# Side-chain swaps in an antibody Fv directed at the PurH MGS-like domain

The target was the MGS-like domain of the bifunctional purine biosynthesis protein PurH from *Thermotoga maritima*.

Target sequence: MKRILVSLYEKEKYLDILRELHEKGWEIWASSGTAKFLKSNGIEANDVSTITGFENLLGGLVKTLHPEIFAGILGPEPRWDVVFVDLYPPPDIDIGGVALLRAAAKNWKKVKPAF

Starting Fv, numbered sequentially along each chain: VH: EVQLVESGGGLVQPGGSLRLSCAASGFKLKYYLMNWVRQAPGKGLEWVGQIENKAKGYTTHYAESVKGRFTISRDDSKNSLYLQMNSLKTEDTAVYYCARLNDDDDKGRGYWGQGTTVTVSS VL: DIVMTQTPLSLSVTPGQPASISCKSSQSLLGSDGYTYLNWVLQKPGQSPQRLIYEVSNLQSGVPDRFSGSGSGTDFTLKISRVEAEDVGVYYCMQTLEFVTFGQGTKLEIK

Predicted structure:
Amino acid sequence: MKRILVSLYEKEKYLDILRELHEKGWEIWASSGTAKFLKSNGIEANDVSTITGFENLLGGLVKTLHPEIFAGILGPEPRWDVVFVDLYPPPDIDIGGVALLRAAAKNWKKVKPAF
Amino acid sequence: EVQLVESGGGLVQPGGSLRLSCAASGFKLKYYLMNWVRQAPGKGLEWVGQIENKAKGYTTHYAESVKGRFTISRDDSKNSLYLQMNSLKTEDTAVYYCARLNDDDDKGRGYWGQGTTVTVSS
Amino acid sequence: DIVMTQTPLSLSVTPGQPASISCKSSQSLLGSDGYTYLNWVLQKPGQSPQRLIYEVSNLQSGVPDRFSGSGSGTDFTLKISRVEAEDVGVYYCMQTLEFVTFGQGTKLEIK
Repeated sequence: MKRILVSLYEKEKYLDILRELHEKGWEIWASSGTAKFLKSNGIEANDVSTITGFENLLGGLVKTLHPEIFAGILGPEPRWDVVFVDLYPPPDIDIGGVALLRAAAKNWKKVKPAF
Repeated sequence: EVQLVESGGGLVQPGGSLRLSCAASGFKLKYYLMNWVRQAPGKGLEWVGQIENKAKGYTTHYAESVKGRFTISRDDSKNSLYLQMNSLKTEDTAVYYCARLNDDDDKGRGYWGQGTTVTVSS
Repeated sequence: DIVMTQTPLSLSVTPGQPASISCKSSQSLLGSDGYTYLNWVLQKPGQSPQRLIYEVSNLQSGVPDRFSGSGSGTDFTLKISRVEAEDVGVYYCMQTLEFVTFGQGTKLEIK
């Protein structure tokens, strides 16, 4: 089973591709707000808060900088095969999204960075 | 920037009808559950009803006080939400807002329009 | 229907002093998905309502950190650590678990 972690700025833009991946049996992981948005639009998604803590995470505070997320990317047995990031448009900087991509690139033999 | 702009309010006699419109911009309406909320003069906020998004089949739900008299519809191709109000009563006098209320993160952005005033009076 | 009860309904606060608003729901706002569907909304004089806090304690972008939310289940609290003149308006708790219902509102004034 293939697994993808997504970090999306424009969630709407990617609904069709994520639906296609879901239909092909991919397991989709996202932050609480994105996971709920996908589910409300008919796409099953897993909330990364289930990895990072027992409690419900504060919206937008499931940070891509959380140690458990990065352990899932950088570890010898990664949690995800692909890390897909939709970055903020210029001039804004998506520090969390860039960090995810850099982590996946550091472990590129096991985790594909995509954007 | 997300905007919601209501229109169609006015003065109407009891028993009359009005149709309110809400024009959305900055997001695609079809992905979101949308709400109508009203506020009578000097009173608090009162939920009127909602309409589900395309994925949920556009199902509608209404507050008991308006059920059977009001109908919510949407035209996602025009990015617009509507409220048809029939058999109006003086108790329906309020500012009417369309709102996107069911977002669960900062990026999802809860939004309200500026409101449109409906006055039901003899 | 989920009933939302706010207390107090009115507050008059000296600038710089704290304020606290309680909201109680008639049933738990914890959903089967693990989210708690409690929000706080502010309507400033002459303006449309705007969300301040979502999911109990998460501040909307641009909201000062002197605002905080807490609570669980049926009992929730909004706190302002140091009230400023710009904070005047009516505060509503709002549940979105089962349709939408609002508390009665709490009017905050400066004395």

All structures and binding changes described here were computed, and none was checked by experiment.

## 1. Heavy-chain D104Y/K107R

In CDR-H3 of the starting Fv, the initial template, Asp104 formed a salt bridge with target Lys36, and Lys107 lay against target Tyr88. The variant bearing D104Y/K107R was predicted to engage the target more tightly and became the template.

Tyr104 stayed against target Lys36 without the charge pair, while Arg107 contacted target Leu8, Tyr9 and Tyr88 and hydrogen-bonded to the Leu8 backbone. The broader ring, the longer reach of arginine, or both may have helped.

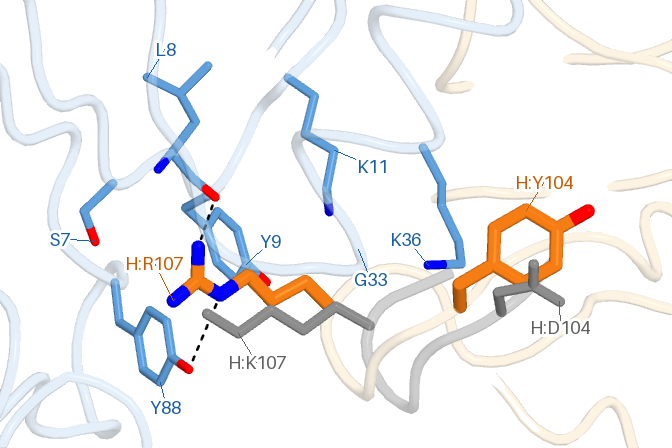
Heavy-chain D104Y/K107R near target Leu8, Tyr9, Lys36 and Tyr88, with old side chains gray, new ones orange and target residues blue. Here and below, any dashes link polar atoms that lie close in one sampled model; the text follows the consensus of the predictions, so the two can differ.

## 2. Heavy-chain A55S/Y104D

This variant altered CDR-H2 Ala55, which touched target Asn41, and reverted Tyr104, which touched target Lys36. Predicted binding was diminished, and the template was kept.

Ser55 hydrogen-bonded to the backbone of target Asn41, and Asp104 regained its salt bridge. However, bridges from heavy-chain Asp105 to target Lys11 and from light-chain Asp33 to target Lys36 disappeared. The new polar contacts may not have repaid these losses and the cost of shedding water.

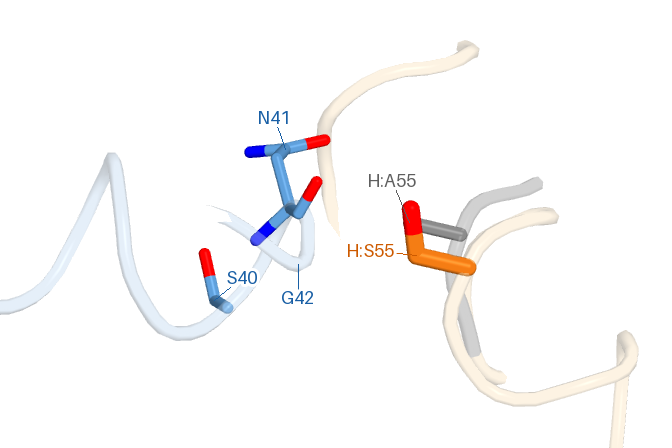
Heavy-chain A55S beside target Ser40, Asn41 and Gly42.

## 3. Heavy-chain Y31W/Y32W

In CDR-H1, Tyr31 nestled among the target's helical residues Glu12, Leu15, Phe37 and Asn41, and Tyr32 also met Phe37. With both swapped for tryptophan, computed affinity decreased relative to the template, which was retained.

Trp31 kept the same partners, and Trp32 added a hydrogen bond to target Glu12, so the contacts did not explain the decline. The bulkier rings may have fitted less well at one or both sites.

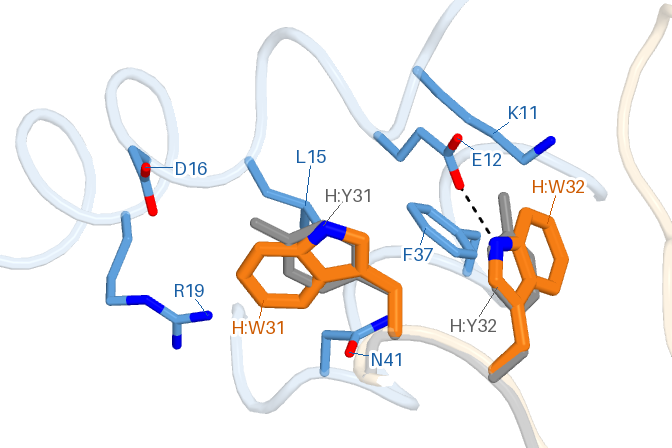
Heavy-chain Y31W/Y32W with target Glu12, Leu15, Phe37 and Asn41.

## 4. Heavy-chain K30D/R107W

CDR-H1 Lys30 only grazed target Asn41, whereas Arg107 contacted target Leu8, Tyr9 and Tyr88. Versus the template, K30D/R107W was predicted to be about as good a binder, and it was not adopted.

Asp30 made no lasting contact. Trp107 covered target Ser7, Leu8, Tyr9 and Tyr88, hydrogen-bonding to Tyr88 instead of the Leu8 backbone. One set of interactions plausibly replaced another, although opposing effects of the swaps could not be excluded.

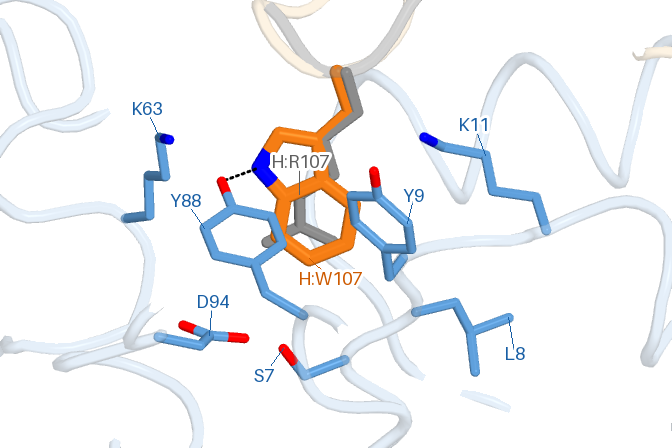
Heavy-chain R107W with target Ser7, Leu8, Tyr9 and Tyr88.

## 5. Light-chain T96I

CDR-L3 Thr96 had no persistent contact with the target. The Fv bearing T96I was predicted to bind slightly more tightly than the template and replaced it.

Ile96 did not engage the target either. A more hydrophobic side chain might have improved packing within the antibody, but the contacts offered no explanation.

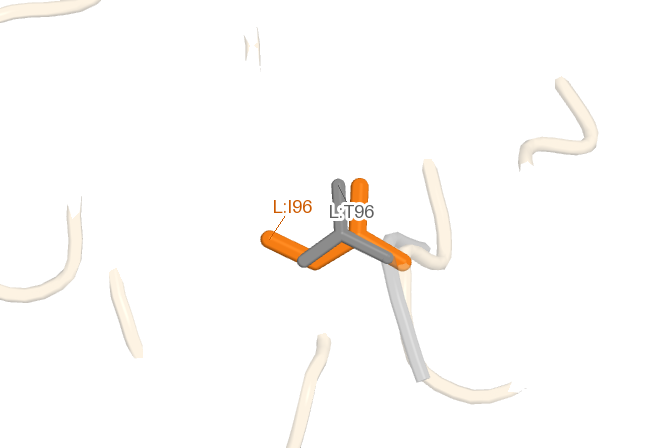
Light-chain T96I, with no target residue near enough to be drawn.

## 6. Heavy-chain G57S with light-chain Q60N

Neither Gly57 in CDR-H2 nor Gln60 in CDR-L2 touched the target consistently. Swapping both diminished modelled binding, so the template stood.

The new residues also stayed off the target. Heavy-chain Lys56 lost its contact with target Ser40, while heavy-chain Asp106 gained one with target Gly59. Removing a flexible glycine may have disturbed neighbouring Lys56, though that swap was not tested alone.

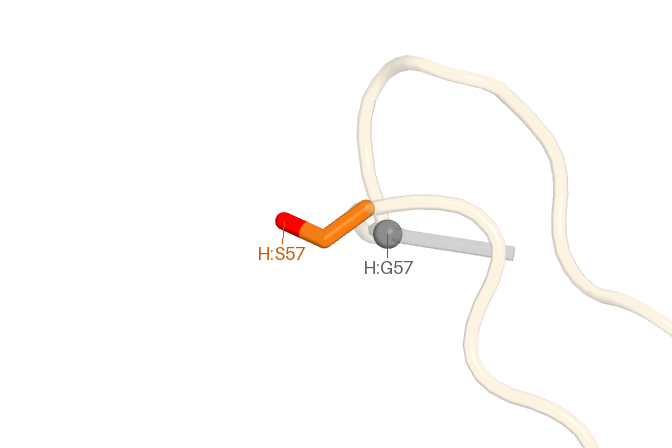
Heavy-chain G57S, with no target residue within drawing range.

## 7. Heavy-chain F27N with light-chain N58T

CDR-H1 Phe27 brushed target Glu12, and CDR-L2 Asn58 skimmed the target's loop residues Asn56, Gly59 and Gly60. With both swapped, predicted affinity roughly matched that of the template, which was kept.

Asn27 remained marginal, and Thr58 had no stable target partner. Heavy-chain Arg107 traded target Tyr88 for a hydrogen bond to the Tyr9 backbone, and heavy-chain Lys28 lost its backbone bond to target Glu12. These rearrangements apparently had little net effect.

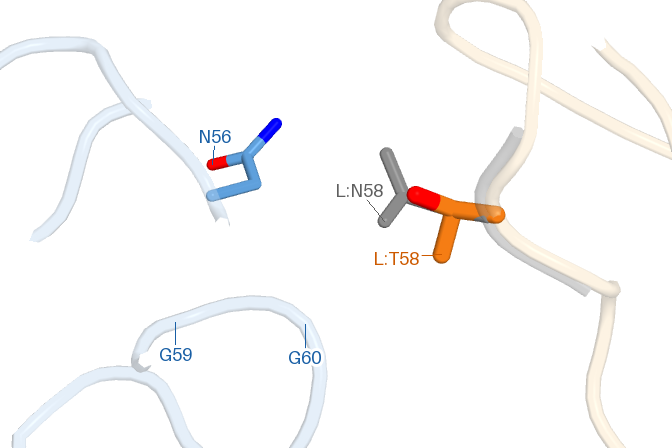
Light-chain N58T near target Asn56, Gly59 and Gly60.

## 8. Heavy-chain N102D

CDR-H3 Asn102 made no sustained target contact. Versus the template, the N102D variant was predicted to be the stronger binder, and it was carried forward.

Asp102 likewise lacked a target partner, but the Fv shifted position. Heavy-chain Asp103 formed a salt bridge with target Lys36, and heavy-chain Tyr104 and Lys28 settled against target Phe37 and Glu12, respectively. The bridges made by heavy-chain Asp105 and light-chain Asp33 were lost. The benefit was probably indirect, arising from how CDR-H3 sat on the target helix.

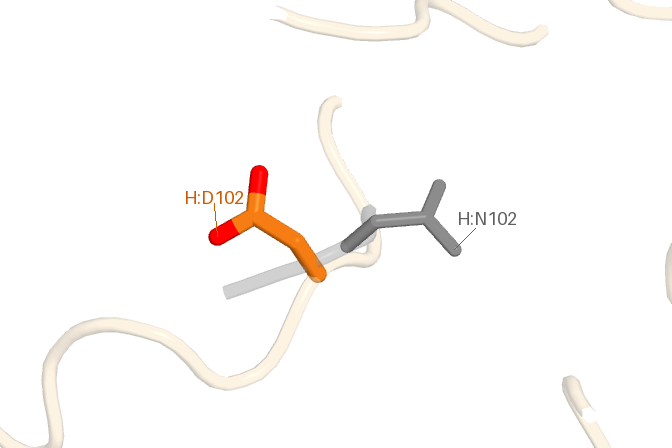
Heavy-chain N102D, with no target residue close enough to appear.

## 9. Heavy-chain K56T

CDR-H2 Lys56 rested on target Ser40. The variant bearing K56T was expected to engage the target less tightly than the template and was set aside.

Thr56 scarcely reached Ser40. Heavy-chain Lys28 also lost its packing against target Glu12, and heavy-chain Arg107 exchanged packing against target Tyr9 for Asp92. Short, branched threonine probably could not span the gap that lysine had crossed.

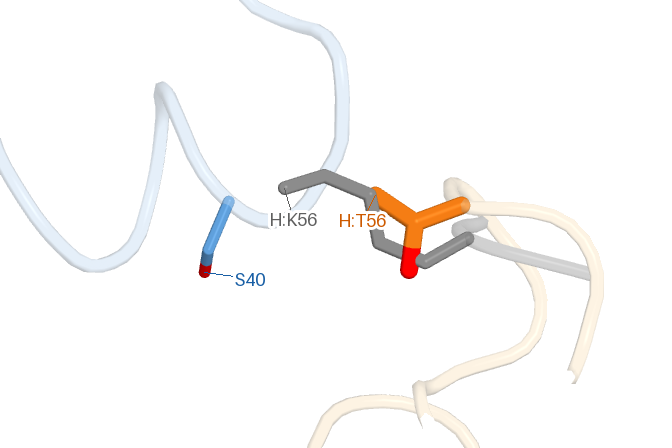
Heavy-chain K56T beside target Ser40.

## 10. Light-chain S57T

This swap added a methyl group to CDR-L2 Ser57, which had no regular target contact. Computed binding was essentially unaffected, and the template remained.

Thr57 just reached target Glu55. An unfavorable approach between light-chain Glu55 and target Glu55 disappeared, but so did the packing of heavy-chain Lys28 against target Glu12. Small gains and losses may have cancelled.

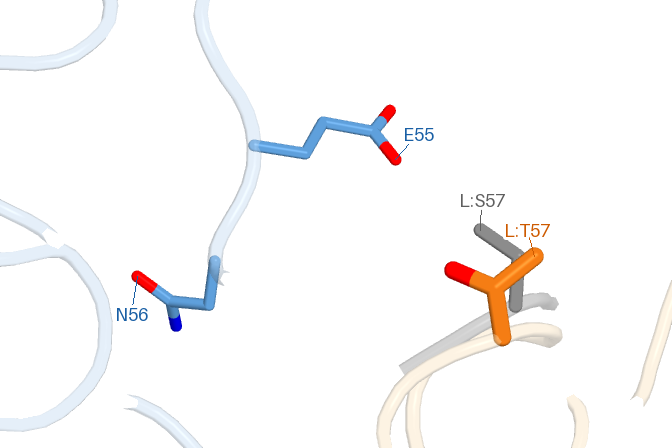
Light-chain S57T near target Glu55 and Asn56.

## 11. Heavy-chain Y104F/R107K

Tyr104 lay against target Lys36 and Phe37 and hydrogen-bonded to Ser40, while Arg107 touched and hydrogen-bonded to target Tyr9. With Y104F/R107K, predicted affinity increased slightly, and this variant became the template.

Phe104 contacted target Lys36, Phe37 and Ser40, and Lys107 stayed against target Tyr9. Neither hydrogen bond survived, suggesting that packing mattered more at these sites. The small gain could not be assigned to either swap.

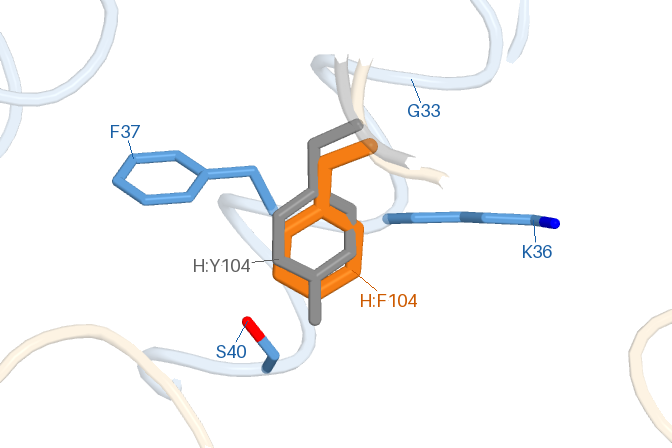
Heavy-chain Y104F with target Gly33, Lys36, Phe37 and Ser40.

## 12. Heavy-chain F27Y

Phe27, in glancing contact with target Glu12, was given a hydroxyl group. Versus the template, F27Y was modelled as a slightly weaker binder and was dropped.

Tyr27 remained peripheral. Light-chain Tyr37 gained contact with target Lys36, but heavy-chain Lys28 and Lys107 lost their packing against target Glu12 and Tyr9, respectively. The hydroxyl may have unsettled the fit without finding a target partner.

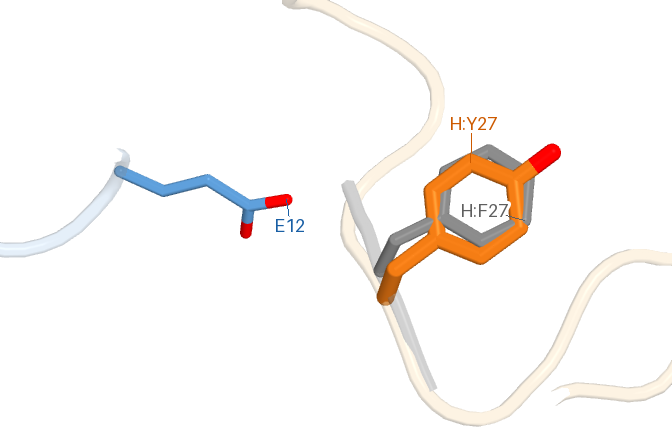
Heavy-chain F27Y beside target Glu12.

## 13. Heavy-chain Y31K

Tyr31 contacted target Glu12, Leu15, Phe37 and Asn41, and its backbone hydrogen-bonded to Asn41. The Fv bearing Y31K was predicted to bind far less tightly than the template, which was retained.

The variant could not be placed reliably on the target, so its contacts were unknown. A flexible, charged chain was probably a poor substitute for a ring against hydrophobic Leu15 and Phe37, even with acidic Glu12 nearby.

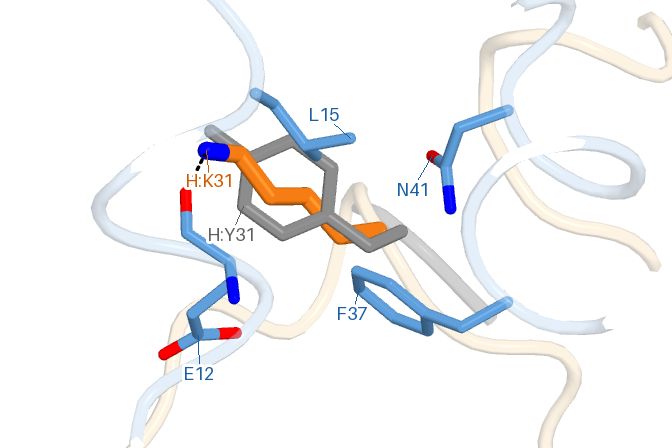
Heavy-chain Y31K with target Glu12, Leu15, Phe37 and Asn41.

## 14. Heavy-chain K107I

Lys107, which leaned on target Tyr9, was swapped for isoleucine. Predicted binding was largely unaffected, and the template was unchanged.

Ile107 met target Leu61 instead. Hydrogen bonds appeared from heavy-chain Asp106 to target Ser31 and from light-chain Asn58 to target Asn56, while heavy-chain Asp103 lost its packing against target Lys36. Position 107 seemed able to use alternative surfaces without needing a positive charge.

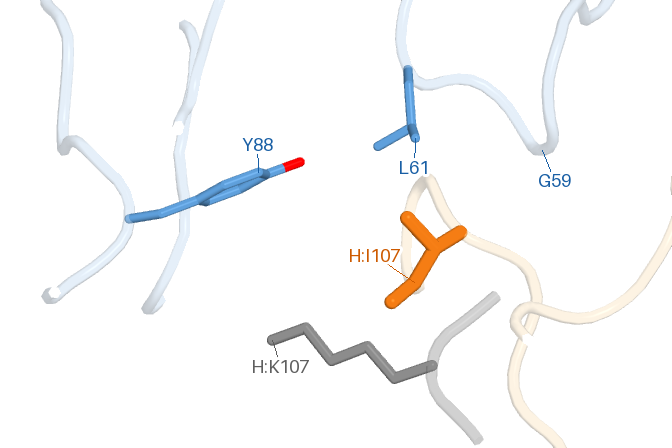
Heavy-chain K107I near target Gly59, Leu61 and Tyr88, with the old binder superimposed on the new pose.

## The best design and what the predictions favored

The best design was variant 11, which differed from the start by heavy-chain N102D/D104F and light-chain T96I. It was predicted to bind far better than the starting Fv, and its interface was modelled with moderate confidence.

Its sequence was: VH: EVQLVESGGGLVQPGGSLRLSCAASGFKLKYYLMNWVRQAPGKGLEWVGQIENKAKGYTTHYAESVKGRFTISRDDSKNSLYLQMNSLKTEDTAVYYCARLDDFDDKGRGYWGQGTTVTVSS VL: DIVMTQTPLSLSVTPGQPASISCKSSQSLLGSDGYTYLNWVLQKPGQSPQRLIYEVSNLQSGVPDRFSGSGSGTDFTLKISRVEAEDVGVYYCMQILEFVTFGQGTKLEIK

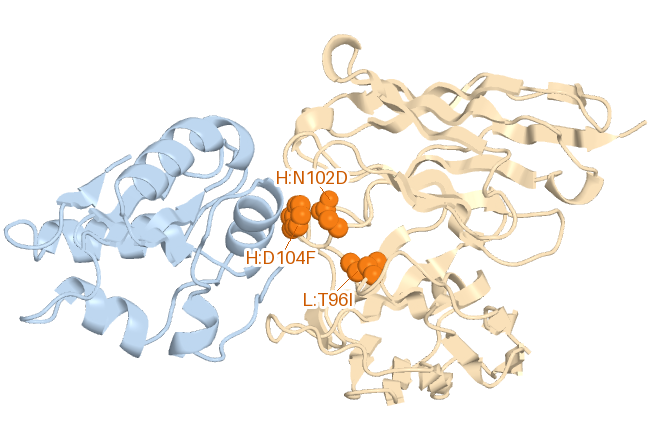
The whole final complex, with the target pale blue, the Fv pale orange and side chains that differ from the start as orange spheres.

The predictions favored aromatic rings of moderate size around target Phe37: tyrosines at heavy-chain 31 and 32, and phenylalanine or tyrosine at heavy-chain 104. They also favored a long side chain, lysine, at heavy-chain 56 to reach target Ser40. Polar contacts surrounded this core, although their importance was not tested directly. Heavy-chain Asn53 hydrogen-bonded to target Ser40 and Asn41, and heavy-chain Asp103 and light-chain Glu55 paired with target Lys36. Away from direct contact, heavy-chain Asp102 helped, as did light-chain Ile96 to a slight degree. Heavy-chain 107 accepted varied side chains.

The clearest swap to avoid was lysine at heavy-chain 31, followed by threonine at 56 and, mildly, tyrosine at 27. Heavy-chain Y31W/Y32W, heavy-chain A55S/Y104D, and heavy-chain G57S with light-chain Q60N were disfavored as pairs. An added hydrogen bond or salt bridge was not by itself a reliable sign of better predicted binding.